# Surface recognition on a bacterial acetyltransferase: a three-strand edge and a 64-residue binder

The target is a GNAT superfamily N-acetyltransferase from unclassified *Rhodanobacter*. Enzymes of this family typically move an acetyl group from acetyl-CoA to an amine.

Target sequence: MSSSTIREQTAAPHEFPVVPDDHWVERLHDGSYVLIRQLRQEDRAREIEFIRRLSPDSRRARFLSEFREPSPALVDQMMTVDGDRSAAFVALVHDDGTLREIGISRYGATSEPDTGECAISVADDWQRRGLGTILMRRAMGMALRHGYRRMISLDAASNDTMHHFTHRLGFSRCTDPDDGTQVIHSIDLVGA

The binder is a 64-residue helical minibinder.

Starting design: MKKFRKEIKEIISAVALMLREDDEDIFGMSAEQIFEKYKDSPKFRKALKKLIGDPEIFDKIFKN

A model of the two together, with the target as the first chain:
């Protein structure tokens, strides 16, 4: 089935209106509330500050590299989504008159046409409250609607937090045959 | 009628969307109109207070 066929199907039943469902509020396990929506170009500064606020361990887990400042090229890459083959969802909280990003999930294309690759980051002080699940389910749901049938995540083999997180979501885990320091987490979106 | 900063408008709209019943239609309403509709709702005030966090900013939203 082509991705265009999936886009012509009916919207999810009666949780939200089909046309302008562009943001919503979610309640986390600790009772706090967060705003969820798709990434917009206006979020560039929010994304930079989010990356800066991550702990070194969280940055390393997400980007598999060491840095304190995200390069302009990295930020450009993260801000590049087309809303179809790639998309991102941000979680925002109010902070001193503005909105601050505390989490992001995304998916993008791979060399396999029906397989998307996802990534997720949650600010260290916002972890373990259910936010990661909310963000990942939004990304997976959109990827499915846009024709992806499978989702993968490439993660460090030592990343136990990601292993437990993906396991709770129903991902399978296997070793990366090209790199023993990494694992591939995978899920079939159609059966999920 | 109050005028809200862009980020407060987004929060107001999102909270109202979360709380509305299926037969309520807020589509096309400004954040100011939505605020007038829901400002006396305890559920709306509670959710808005939790999302704003800052008690001074929250209180200013309800002042004339």
């Amino acid at each position: 089935m082509s991705s265009s066929t999936i886009r012509e199907q009916t919207a999810a039943p009666h949780e939200f209106p089909v046309v302008p469902d562009d943001h919503w509020v979610e309640r986390l396990h600790d009772g706090s509330y967060v705003l969820i929506r798709q990434l917009r170009q206006e979020d560039r500064a929010r994304e930079i500050e989010f990356i800066r606020r991550l702990s070194p361990d969280s940055r390393r887990a997400r980007f598999l590299s060491e840095f304190r400042e995200p390069s302009p090229a990295l930020v450009d890459q993260m801000m590049t989504v087309d809303g179809d083959r790639s998309a991102a969802f941000v979680a925002l909280v109010h902070d001193d008159g503005t909105l601050r990003e505390i989490g992001i999930s995304r998916y993008g294309a791979t060399s396999e046409p029906d397989t998307g690759e996802c990534a997720i980051s949650v600010a260290d002080d916002w972890q373990r409250r259910g936010l990661g699940t909310i963000l990942m389910r939004r990304a997976m749901g959109m990827a499915l609607r846009h024709g992806y049938r499978r989702m993968i995540s490439l993660d460090a083999a030592s990343n136990d937090t990601m292993h437990h997180f993906t396991h709770r979501l129903g991902f399978s885990r296997c070793t990366d045959p090209d790199d023993g320091t990494q694992v591939i987490h995978s899920i079939d979106l159609v059966g999920a | 009628m109050k005028k809200f900063r862009k980020e407060i408008k987004e929060i107001i709209s999102a909270v109202a969307l979360m709380l509305r019943e299926d037969d309520e239609d807020i589509f096309g309403m400004s954040a100011e109109q939505i605020f007038e509709k829901y400002k006396d709702s305890p559920k709306f005030r509670k959710a808005l207070k939790k999302l704003i966090g800052d008690p001074e900013i929250f209180d200013k939203i309800f002042k004339n």

How this design sat on the target was unresolved: its modelled placement was too uncertain to assign any contact. Helix 1 held alternating greasy and charged residues, and a loop led from it to the rest of the chain. Each variant below was compared with the baseline, the best design so far. Structures and binding verdicts alike were computed here, and nothing was measured.

## Helix 1 and the loop behind it

The first variant carried R5L, E10D, M18I and L51F. It was a poorer predicted binder, so the baseline stayed. L5 gave up a positive charge near the start of the chain, D10 shortened an acid in helix 1, I18 reshaped a greasy side chain, and F51 put an aromatic ring in helix 3. With neither design placed reliably, contacts cannot say which change mattered.

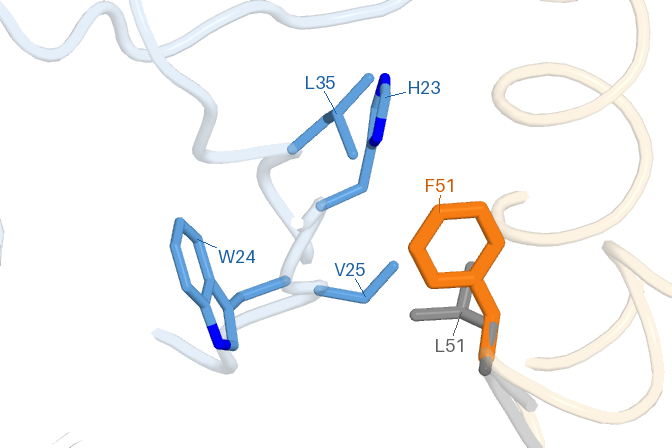
L51F, with the old side chain in gray, the new one in orange and the target's H23, W24, V25 and L35 in blue. Throughout, dashed lines are the polar contacts of just the one model drawn; the text goes by what most predictions agree on, which may be fewer bonds.

The second variant combined E10Q, A14F, R20Y and I57V. Predicted affinity was lower, and the baseline was kept. Two charges disappeared, at positions 10 and 20, while F14 was far bulkier than alanine and V57 slightly smaller than isoleucine. The placement remained uncertain, leaving the cause open.

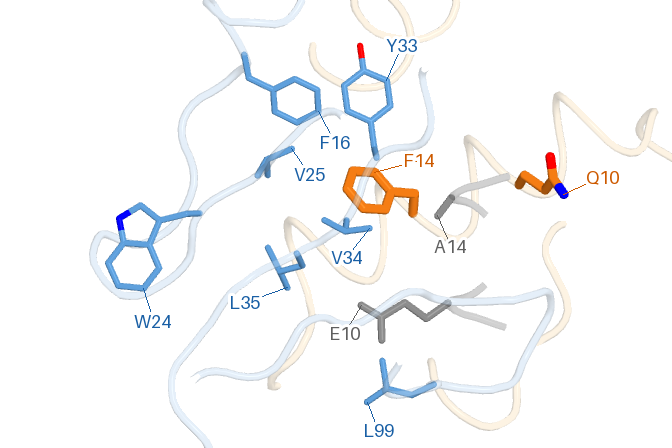
A14F and E10Q near the target's F16, W24, V25, Y33, V34, L35 and L99.

Next came R5K, E7A, I8G and R20H. This too was a poorer predicted binder and was set aside. K5 preserved the positive charge, but A7 removed an acid and G8 removed a whole greasy side chain. Glycine also tends to loosen helices, a possible handicap in helix 1, though no contact was available to test that.

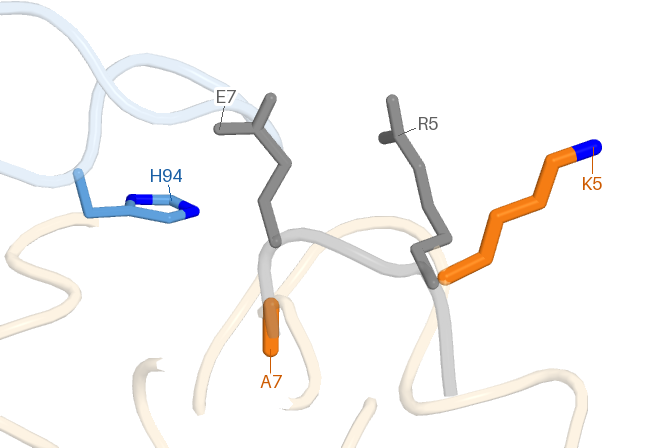
E7A and R5K, with the target's H94.

Another variant paired I11E with L17M, both in helix 1. Predicted affinity was lower, and neither mutation was retained. M17 stayed greasy, whereas E11 replaced a greasy side chain with a charged one. That swap may have been the costlier, but the pair was not separated.

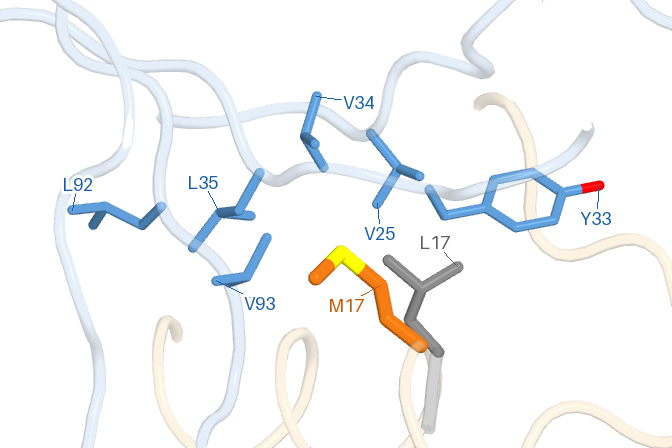
L17M near the target's V25, Y33, V34, L35, L92 and V93.

E7F, L17Y, D22Q and I52L were then tried together. The result was a poorer predicted binder, and the baseline held. F7 and Q22 each removed a negative charge, Y17 added a ring with a polar hydroxyl, and L52 merely rearranged a greasy side chain in helix 3. No reliable contacts pointed to a culprit.

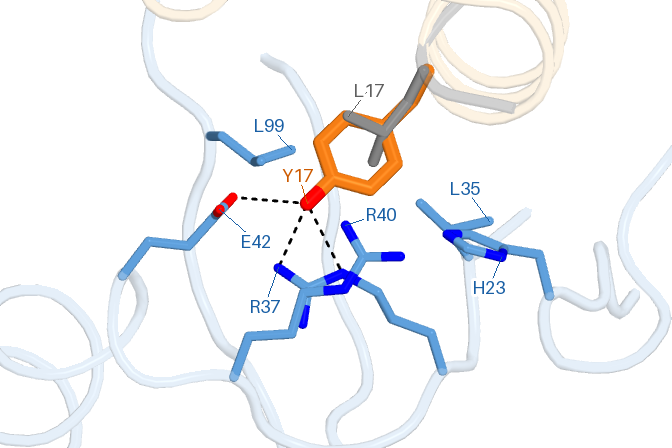
L17Y near the target's H23, L35, R37, R40, E42 and L99.

The following variant held E10K, R20I and L51I. Its predicted affinity was lower, so it was not carried forward. K10 reversed a charge, I20 erased one, and I51 was a conservative change between greasy residues. The larger changes were electrostatic, but their effects could not be told apart.

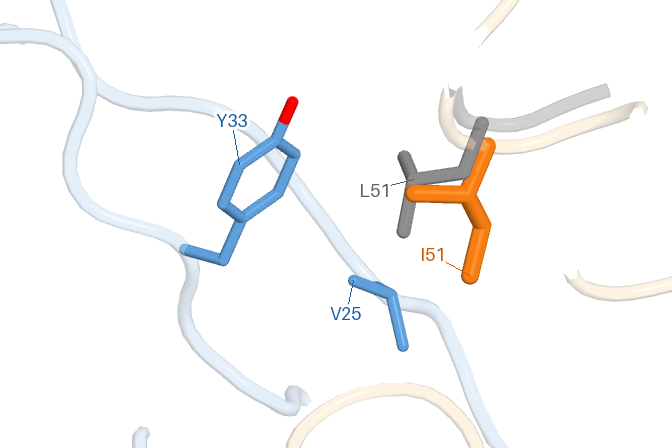
L51I near the target's V25 and Y33.

E7W and A14V, both in helix 1, formed the next variant. It was again a poorer predicted binder than the baseline, which stayed in place. W7 exchanged an acid for a large aromatic, and V14 added modest bulk. Without a dependable placement, the contacts offered no explanation.

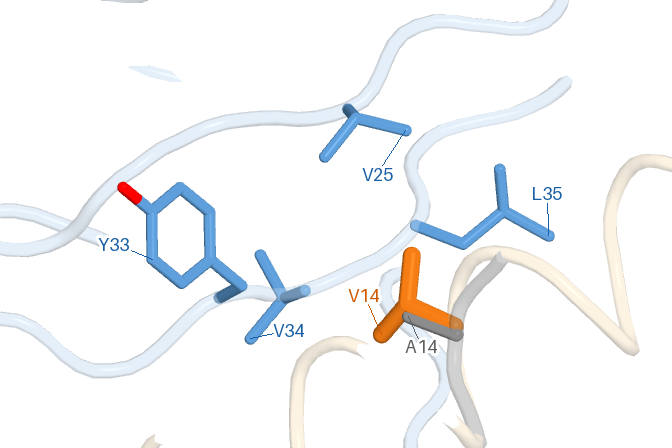
A14V near the target's V25, Y33, V34 and L35.

## Position 7 and the greasy faces of helices 1 and 3

The next variant carried E7D, F27K and I57L. It was a better predicted binder and became the new baseline, now with a resolved placement. D7, in helix 1, formed a salt bridge with the target's R46, packed against its T98 and L99, and hydrogen-bonded through its side chain to the backbone of L99. L57, in helix 4, packed on the target's H94, while K27 had no lasting contact. An acid opposite R46 is a plausible contributor, but the three mutations arrived together.

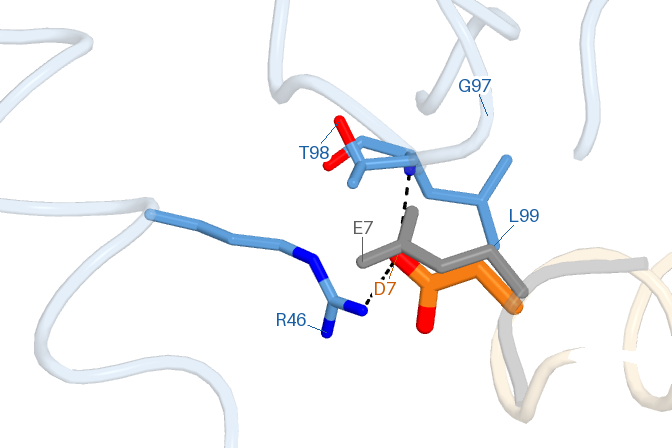
E7D near the target's R46, G97, T98 and L99.

I8V and L51K were tested on this baseline. Predicted affinity was much lower, and both were dropped. I8 had only grazed the target's H94 and G97, but L51 had packed on its V25, Y33 and V34. Those contacts could no longer be assigned in the variant. Placing a charge at 51, against a largely greasy patch, probably hurt, although I8V was not tested separately.

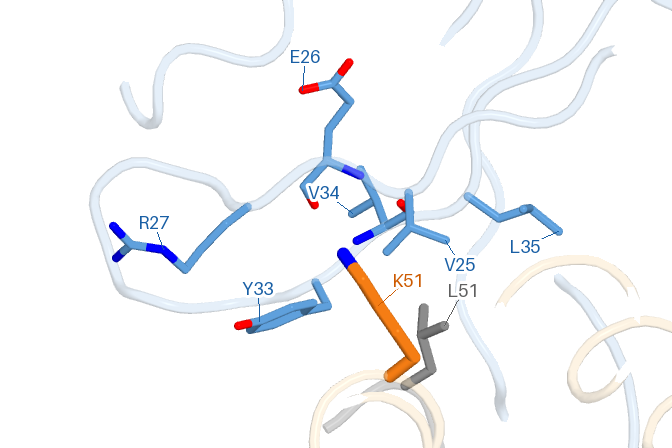
L51K near the target's V25, E26, R27, Y33, V34 and L35.

Another variant brought together L17M, M18Y, I34F and D54Q. It was a much poorer predicted binder, and the baseline stood. Of the four original binder residues, only M18 had a steady contact, packing on the target's V25. Y18 was bulkier and more polar, which may have suited that spot less well, but the reliable placement was lost and the other mutations remain possible causes.

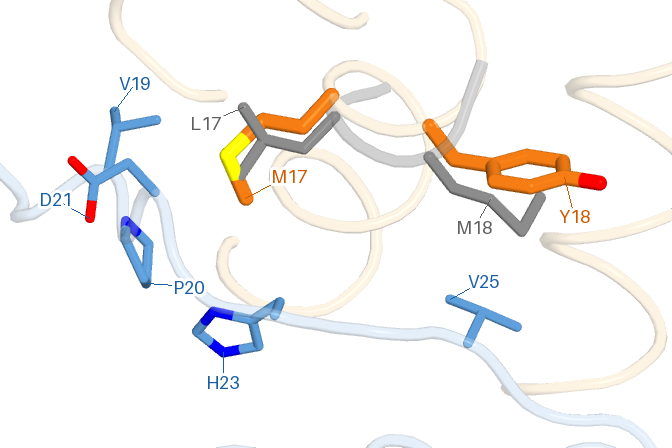
L17M and M18Y near the target's V19, P20, D21, H23 and V25.

## Helix 3 and the end of helix 1

A47L and I52L, both in helix 3, came next. Predicted affinity was much higher, and both were carried forward. A47 had made no steady contact; L47 packed on the target's Y33. Position 52 kept its backbone hydrogen bond to H94, and L52 also packed on that residue. Elsewhere, I8 packed on G97, L17 on H23, and R20 formed a salt bridge with D21. Extra greasy surface in helix 3 probably helped, with credit shared between the two mutations.

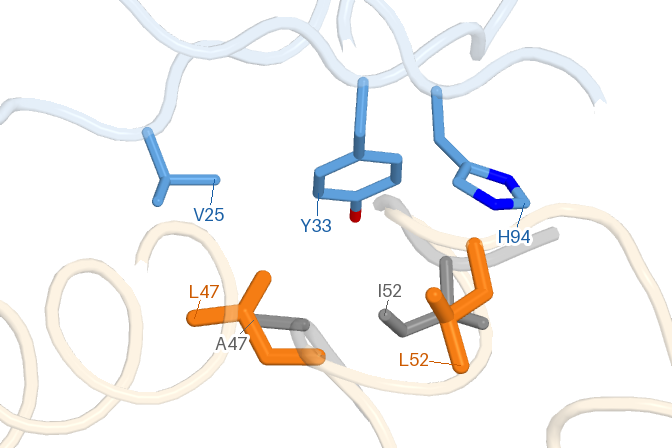
I52L and A47L near the target's V25, Y33 and H94.

M18A and D22N followed, at the end of helix 1 and in the loop beyond. The pair was a better predicted binder and became the baseline. A18 still packed on the target's V25 despite its smaller side chain, and position 22 had no steady contact before or after. The listed contacts therefore do not account for the gain.

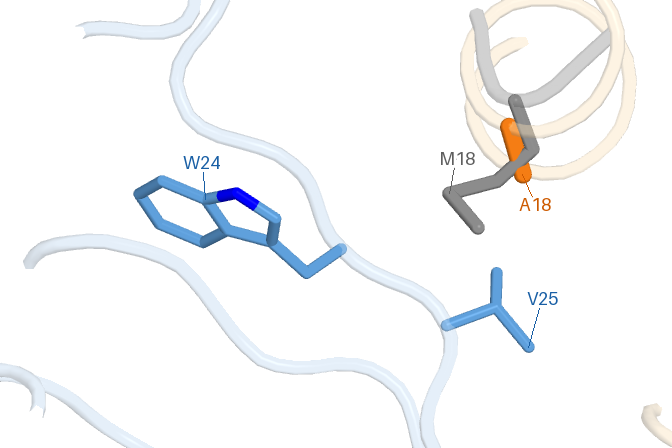
M18A near the target's W24 and V25.

The next variant made D7N, L52Q and L57Q. Its predicted affinity was much lower, and none was kept. D7 had bridged to the target's R46 and engaged T98 and L99, while L52 and L57 had both packed on H94. N7 is uncharged and cannot form that salt bridge, and glutamine is a poor replacement for greasy packing. All three changes struck used positions, so the loss cannot be divided among them.

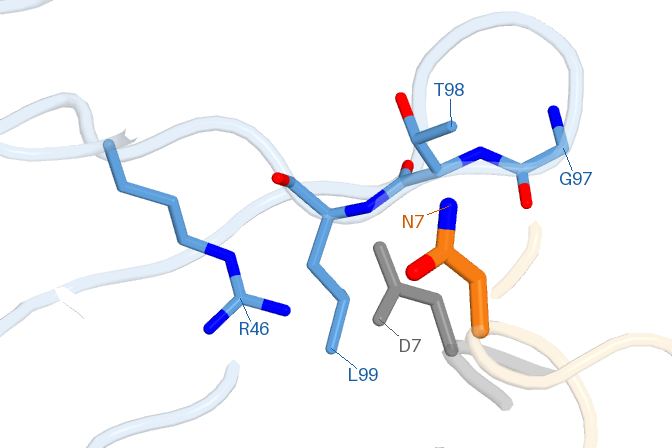
D7N near the target's R46, G97, T98 and L99.

## The centre of helix 1 and its flanks

I11F and D23S were then combined. This was a much poorer predicted binder, and the baseline remained. I11 had packed on the target's H94 and L99; D23, in the loop, had only brushed P20. The larger ring of F11 may have been hard to accommodate, but D23S was present too and the placement was no longer dependable.

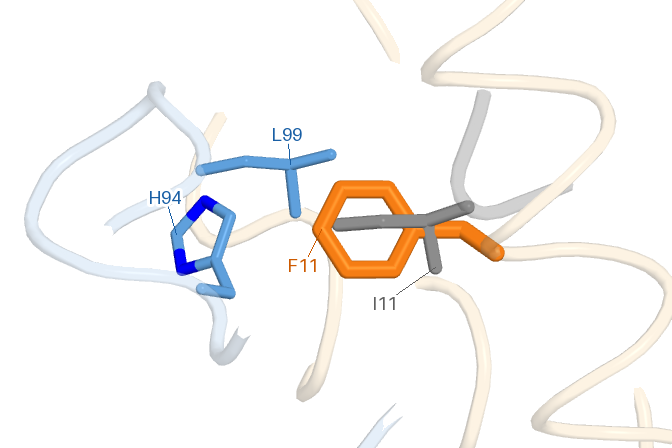
I11F near the target's H94 and L99.

A variant with A18K, D23P, K46E and L51V came after it. It was a better predicted binder, and all four mutations entered the baseline. K18 kept the packing on the target's V25 and added a side-chain hydrogen bond to that residue's backbone. V51 retained contact with Y33 but lost V25 and V34, P23 lost the light touch on P20, and position 46 stayed without a steady contact. The new hydrogen bond may have helped, though no mutation was isolated.

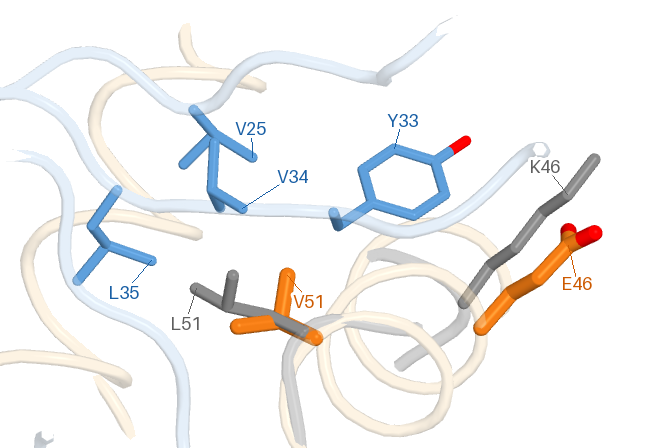
L51V and K46E near the target's V25, Y33, V34 and L35.

I8S and A14E were tested on that design. Predicted affinity was much lower, and the baseline was unchanged. I8 had packed on the target's G97, and A14 on its H23 and L35. In the variant the binder settled differently: S8 packed on Y33 and hydrogen-bonded to its backbone, while E14 had no steady contact. A charged side chain was probably a poor substitute for small A14 beside L35, but the shared change leaves room for doubt.

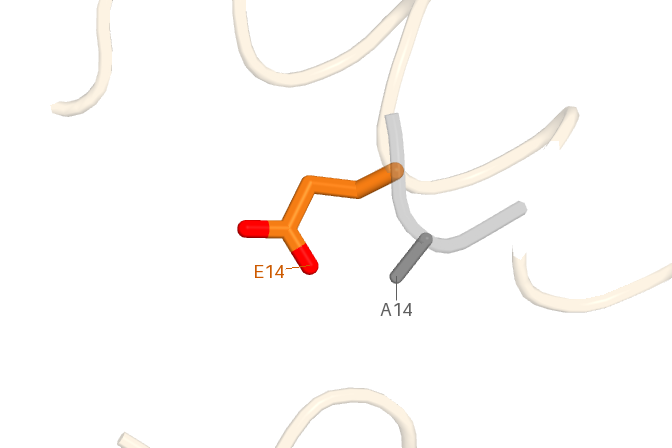
A14E, with no target residue close enough to be drawn.

## The assembled interface

The best design overall was the baseline containing A18K, D23P, K46E and L51V along with the earlier retained mutations. Its predicted affinity was much higher than the starting design's, and its modelled interface was confident.

Final design: MKKFRKDIKEIISAVALKLRENPEDIKGMSAEQIFEKYKDSPKFRELLKKVLGDPELFDKIFKN

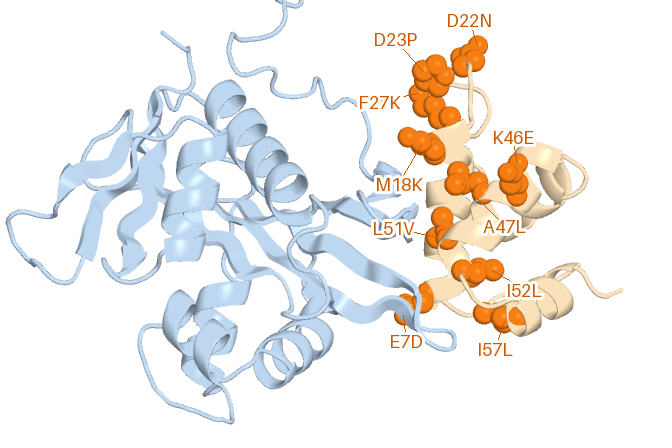
The whole final complex, with the target in pale blue, the binder in pale orange and the side chains changed from the start as orange spheres.

## What this target wants from a binder

The predictions favor a helix 1 that mixes acids with compact greasy residues. At position 7, aspartate suits the target's R46 and L99; alanine, phenylalanine, tryptophan and asparagine all appeared in poorer predicted variants. E10 meets H23, R37 and R40, and its replacements by aspartate, glutamine and lysine all came in losing combinations. Keeping an acid of glutamate's length is therefore the cautious choice, even with the target's E42 nearby.

Isoleucine at 8 and 11 and alanine at 14 fit the modelled contacts with G97, H94, L99, H23 and L35. Bulk or charge at 14 is best avoided, though every test there included other changes. Lysine at 18 can reach the backbone of V25, and R20 can pair with D21.

Helix 3 favors greasy side chains facing Y33 and H94: leucine at 47 and 52, and valine at 51, where lysine belonged to a much poorer variant. Leucine at 57, in helix 4, also packs on H94, and glutamine there is a poor prospect. Because most mutations were tested in groups, these are preferences to test singly, not settled rules.